Biochemist: One leucine on the target touches three of the starting nanobody's side chains at once. The target is the double-psi beta-barrel domain of an RlpA-like protein from Agaricales: MPLSFSQEFSATWYTPNGGLGACGAPLQNIEHVVALSSDQYAEGSSCGRRVRVDYKENFVVATVGDLCPGCGPNGLDLTSSAFEKLASLDDGRILVAWHYE

The nanobody, numbered sequentially along its chain, starts as: QVQLQESGGGLVQPGGSLRLSCAASGSIFSILVVGWYRQAPGKQRELVAAISSAGITYYADSVKGRFTISRDNAKNTVYLQMNSLKPEDTAVYYCTAFLSAYEPPYWGQGTQVTVSS

Predicted structure:
């Protein structure tokens, strides 16, 4: 599938370390999970949806499992394992394209 | 601020049932994730069950099929129905509530559940 760069948004990473996410399940760092900004989290209606995130030649599919209260509009916070599919954790913050699948 | 109060613990025989309640103060209860943790003497706390603000539930493997979590936002209360209780379910049960994994949870005081002959 060809990728389009119409808009890019901030993506960071975090380590929930087994903590409960806003969607009601414990979140392990090895799982590919995304925490969404409040606007995209939509009071839980996005829970369980799959998100494709693209960065350069890399991509990852992550499942919505949490709310990121500090993310700006359309911002993503990925589990460290998911972020590593896109870039080194040392990069910290990258600009990505993403969409729901 | 959210304050949580557990109730419904007690002594029960193996195979019996108990219903725990977690009542919360505060207007934001309906948007919180609520979980039940338990801690047996000498062990770390472990997650038992949780329910999201949207009603999505999670259960630890050790309690699946025996425990049911539910919420009543009109009463600011979450329930844990515990059926087919076993001695290994003996623990202090804690209610916890929070917005997301980014924030420290609010904790209740705990309620003792003892399953023995």
């Amino acid at each position: 599938m060809p990728l389009s760069f119409s808009q890019e948004f901030s993506a960071t990473w975090y380590t929930p370390n087994g903590g409960l996410g806003a969607c009601g399940a414990p979140l392990q760092n090895i799982e590919h999970v995304v925490a969404l900004s409040s606007d995209q989290y939509a009071e839980g209606s996005s829970c369980g949806r799959r998100v494709r995130v693209d960065y350069k030649e890399n991509f990852v599919v992550a499942t919505v499992g949490d709310l990121c209260p500090g993310c700006g509009p359309n911002g993503l916070d990925l589990t460290s394992s998911a972020f590593e599919k896109l870039a080194s954790l040392d990069d910290g913050r990258i600009l990505v394209a993403w969409h729901y699948e | 601020q959210v304050q949580l109060q557990e109730s419904g613990g007690g002594l029960v025989q193996p195979g019996g049932s108990l219903r725990l309640s977690c009542a919360a103060s505060g207007s934001i209860f309906s948007i919180l994730v609520v979980g039940w943790y338990r801690q047996a003497p000498g062990k770390q706390r472990e997650l038992v069950a949780a329910i999201s603000s949207a009603g999505i539930t999670y259960y630890a493997d050790s309690v699946k099929g025996r425990f049911t979590i539910s919420r009543d936002n009109a009463k600011n209360t979450v329930y844990l129905q515990m059926n087919s209780l076993k001695p290994e379910d003996t623990a202090v049960y804690y209610c916890t509530a929070f917005l997301s994994a980014y924030e420290p949870p609010y904790w209740g005081q705990g309620t003792q559940v003892t399953v023995s002959s």

Structural biologist: That leucine is the target's L20. Every structure and outcome here is computed, not measured.

Biochemist: Each step mutates the best design so far. True or false: A50Q with F98Y boosts affinity.

Structural biologist: False; predicted affinity drops sharply. A50 in CDR2 and F98 in CDR3 both rest on the target's L20, and the variant has no reliable pose. Added bulk and polarity may suit that leucine poorly.

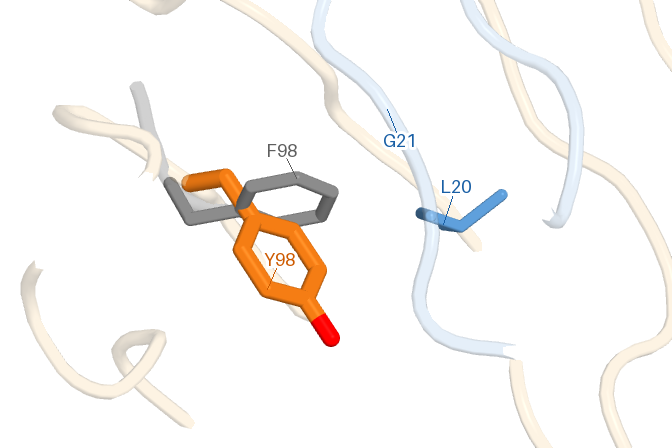
F98Y near the target's L20 and G21, overlaid on the earlier pose, with the old side chain gray, the new orange and target residues blue. Each close-up shows one of several predicted models, with close polar atoms joined by dashes; the text follows the consensus of the predictions, so the two can differ.

Biochemist: Do A50L and L99Q give better affinity?

Structural biologist: No, far poorer predicted affinity, with no dependable pose. CDR3's L99 originally lies against the target's L67. Both position 50 variants add bulk, so space beside L20 may be tight.

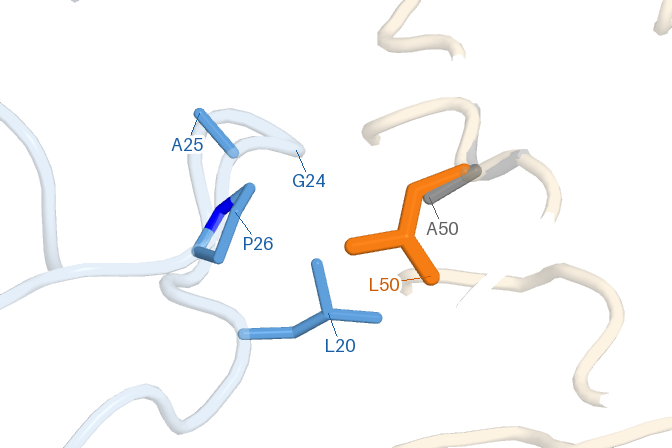
A50L overlaid on the earlier pose, near the target's L20 and P26.

Biochemist: Are S100R and A101M deleterious?

Structural biologist: Yes, predicted binding suffers. In CDR3, S100 hydrogen-bonds to the target's L67 backbone, and A101's backbone to its D66. The variant's placement is uncertain; long side chains may disturb this close fit.

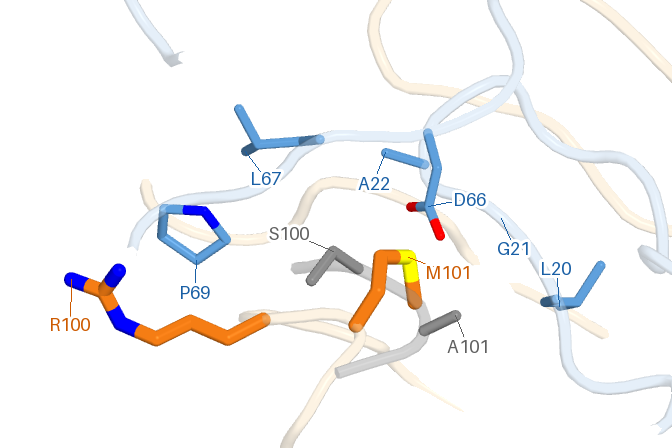
S100R and A101M near the target's D66 and L67.

Biochemist: How do S52Y and I56L alter the interaction?

Structural biologist: The modelled interaction is greatly diminished. These CDR2 positions originally touch the target's C23 and C47, respectively. No convincing pose emerges, though tyrosine could be too large for serine's place.

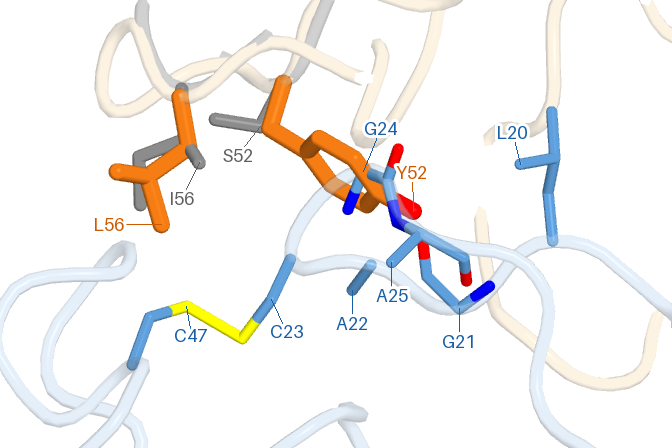
S52Y and I56L overlaid on the earlier pose, near the target's C23 and C47.

Biochemist: What would you expect from V33L with Y102W?

Structural biologist: Expect much weaker binding. CDR1's V33 touches the target's A22, while CDR3's Y102 nestles among its Y14, A35 and L67 through P69, hydrogen-bonding to D77. Either enlargement might disrupt the fit, but the pose is too uncertain to tell.

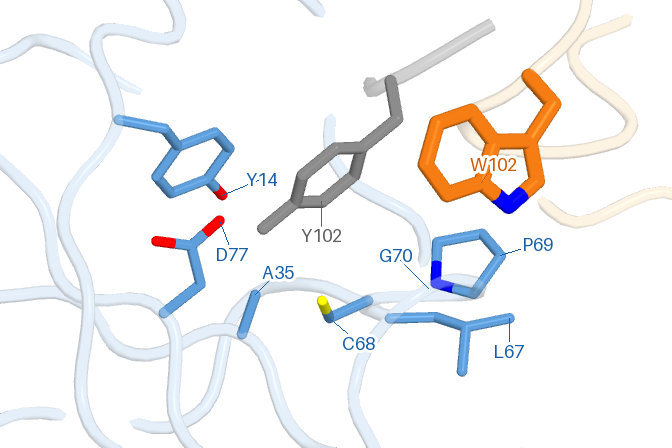
Y102W overlaid on the earlier pose, near the target's Y14 and D77.

Biochemist: Do L99Q and S100N weaken or strengthen the association?

Structural biologist: They strengthen it in the prediction, and both carry forward. Q99 leaves the target's L67 and only grazes A22. N100 loses serine's hydrogen bond but touches L67 and P69, and framework Y37 reaches the target's L20. Since L99Q is tolerated here, A50L looks the likelier culprit earlier.

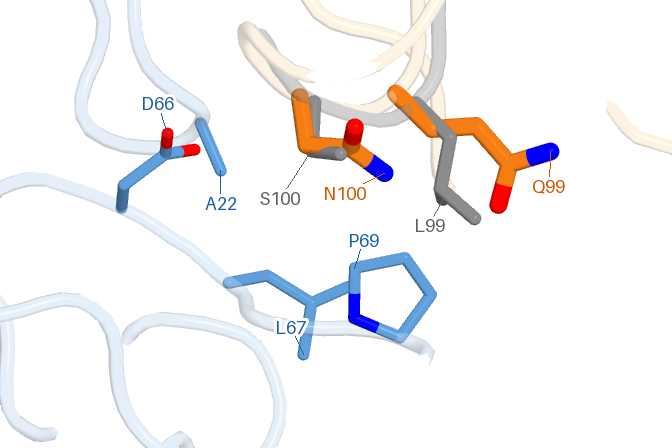
L99Q and S100N near the target's A22, L67 and P69.

Biochemist: True or false: S53R with N100W boosts affinity.

Structural biologist: False; computed affinity falls steeply, with no trustworthy pose. CDR2's S53 only brushes the target's Y41 and E43, whereas N100 sits against L67 and P69, where tryptophan may not fit.

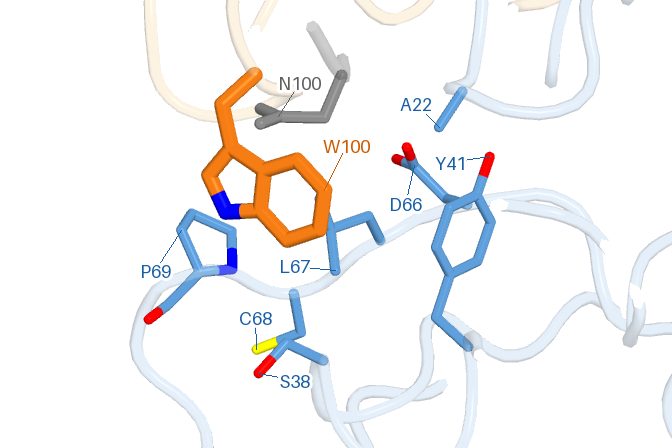
N100W overlaid on the earlier pose, near the target's L67 and P69.

Biochemist: Do S52E and N100H give better affinity?

Structural biologist: No, much poorer predicted affinity, and the placement is unresolved. A charge beside the target's C23 or a ring beside its L67 could each be costly.

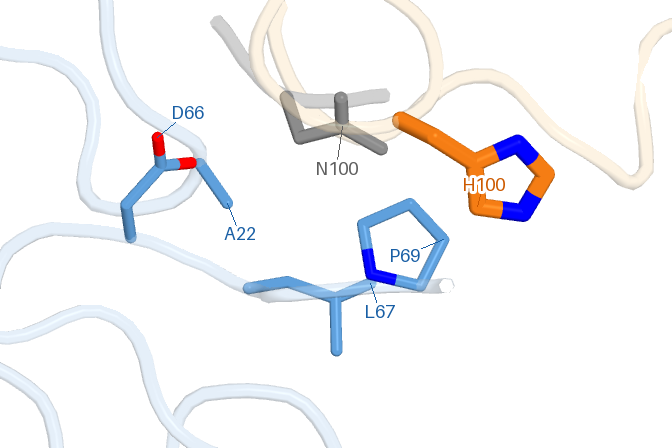
N100H overlaid on the earlier pose, near the target's L67 and P69.

Biochemist: Are I56F and Y102A deleterious?

Structural biologist: Yes, severely so in the prediction, which finds no firm pose. Alanine cannot reproduce tyrosine's broad packing or its bond to the target's D77, and phenylalanine may crowd C47.

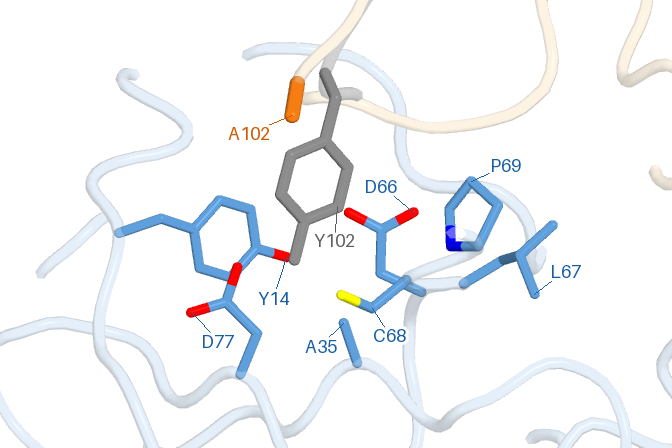
Y102A near the target's Y14 and D77.

Biochemist: How do Y58W and Y102R alter the interaction?

Structural biologist: The predicted interaction is greatly enhanced, and both are kept. CDR2's W58 covers the target's A25 and P26, as tyrosine does. R102 sheds most of the ring's packing but keeps Y14 and forms a salt bridge with D77. The binder's V33, F98 and A101 gain L20, G19 and P16, respectively, while Y37 leaves L20 and N100 leaves P69. Charge pairing plausibly helps, but neither mutation is tested alone.

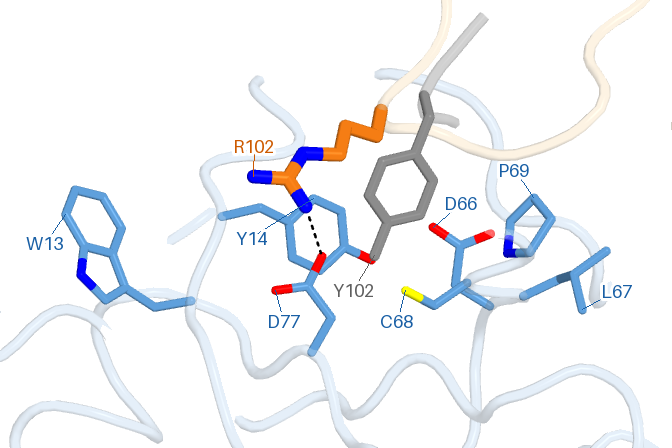
Y102R near the target's Y14 and D77.

Biochemist: What would you expect from S52L with F98G?

Structural biologist: Expect far weaker binding. L52 still touches the target's C23, but glycine gives up phenylalanine's contacts with G19 and L20. The binder's I56 loses C47 as W58 gains G24, hinting that leucine displaces CDR2.

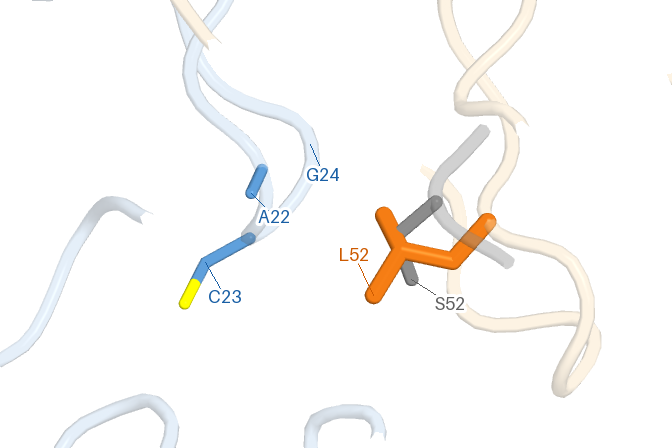
S52L near the target's A22, C23 and G24.

Biochemist: Do S52G and F98M weaken or strengthen the association?

Structural biologist: Neither; predicted binding is about level, so they aren't kept. G52 skims the target's A22 through G24, and M98 retains L20 but not G19. The binder's S53 hydrogen-bonds to Y41, A54 reaches G44 and Q99 meets L67, while A101 loses P16. Gains and losses may cancel.

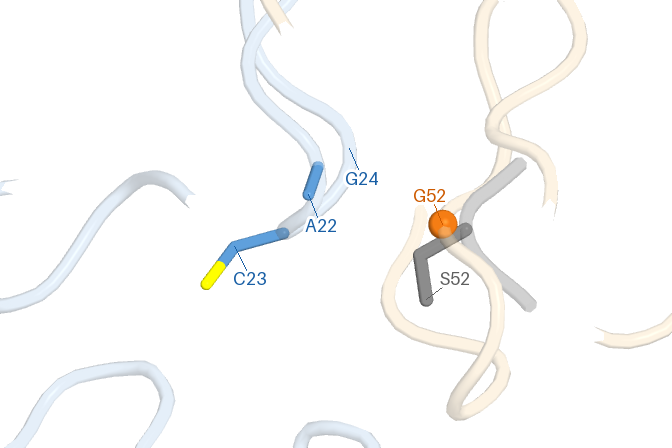
S52G near the target's A22, C23 and G24.

Biochemist: True or false: S53V with I56M boosts affinity.

Structural biologist: False; modelled affinity drops heavily. Position 53 goes from no stable contact to grazing the target's Y41 and E43, and M56 keeps C47. CDR3's F98 loses G19, and A101 loses P16 and G19. The local contacts don't explain so large a fall.

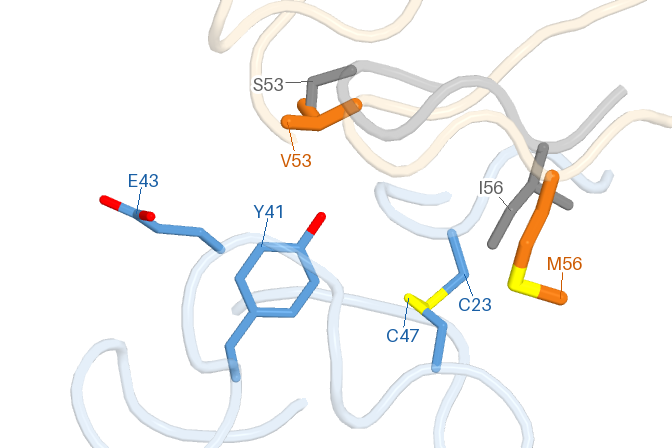
S53V and I56M near the target's Y41, E43 and C47.

Biochemist: Do F98G and Q99L give better affinity?

Structural biologist: Yes, better predicted affinity, and both carry forward. G98 again lacks stable contacts, but the restored L99 packs against the target's L67 and P69, a good hydrophobic match. N100 hydrogen-bonds to the L67 backbone, and CDR1's L32 gains A22 and Y41 as V33 leaves A22. Glycine may let CDR3 resettle, and its tolerance here casts suspicion on S52L earlier.

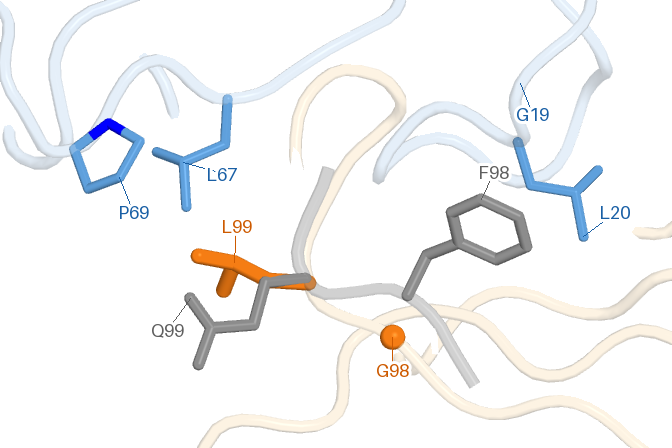
F98G and Q99L near the target's G19, L20, L67 and P69.

Biochemist: Are A54W and N100V deleterious?

Structural biologist: Yes, predicted binding declines. CDR2's position 54 goes from brushing the target's E43 to resting on G44. V100 touches D66, L67 and P69 but loses the hydrogen bond, and the binder's L99 loses L67 and P69. Valine may be displacing its neighbor.

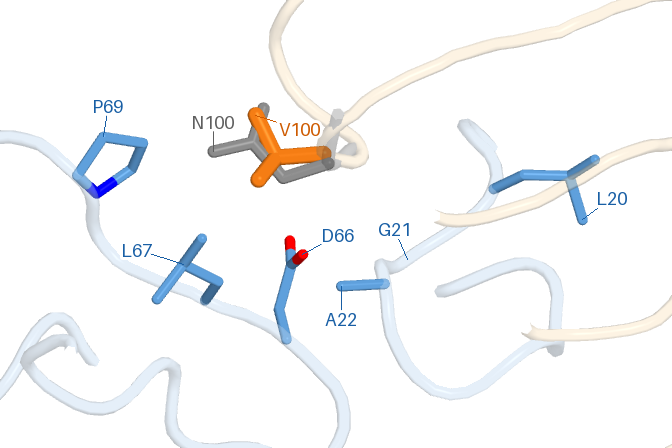
N100V near the target's D66, L67 and P69.

Biochemist: How do S52Y and R102Y alter the interaction?

Structural biologist: The computed interaction is greatly diminished, with no credible pose. Tyrosine at 102 cannot form the salt bridge to the target's D77, though the starting design accommodates it. Tyrosine at 52 again puts bulk beside C23.

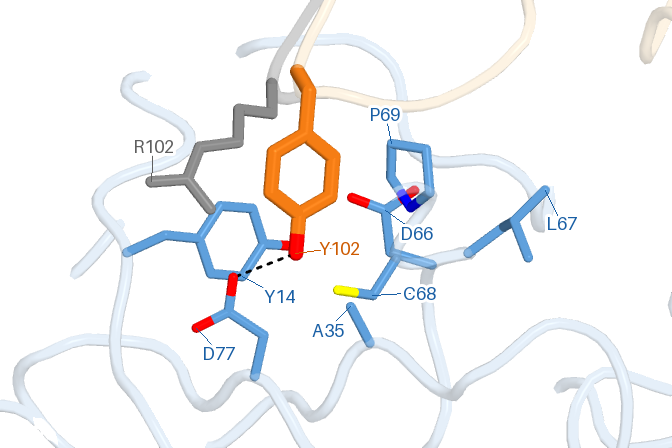
R102Y near the target's Y14 and D77.

Biochemist: Which design is best overall?

Structural biologist: The one carrying Y58W, F98G, S100N and Y102R, with L99 restored. It has a confident modelled interface and far better predicted binding than the start: QVQLQESGGGLVQPGGSLRLSCAASGSIFSILVVGWYRQAPGKQRELVAAISSAGITWYADSVKGRFTISRDNAKNTVYLQMNSLKPEDTAVYYCTAGLNAREPPYWGQGTQVTVSS

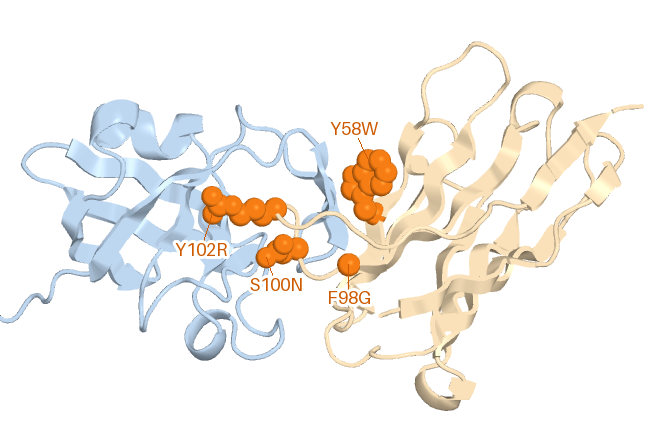
The final complex, with the target pale blue, the binder pale orange and side chains differing from the start as orange spheres.

Biochemist: What does this target want from a binder?

Structural biologist: The predictions favor nonpolar cover for the target's L20 from the binder's V33, L47 and a small A50. Elsewhere they favor L32 against A22, Y41 and L67, I56 against C47, and an aromatic, preferably W58, over A25 and P26. Position 52 does best as serine or glycine beside C23.

In CDR3, they favor L99 on the target's L67 and P69, a compact polar residue at 100 bonding to the L67 backbone, and A101 with backbone bonds to L20 and D66. R102 lies on Y14 and pairs with D77. Position 98 can do without a side chain when L99 is present.

Avoid bulk at 50, 52 and 100, and be wary of replacing I56 or R102. Because every step pairs two mutations, these single-position preferences remain inferences.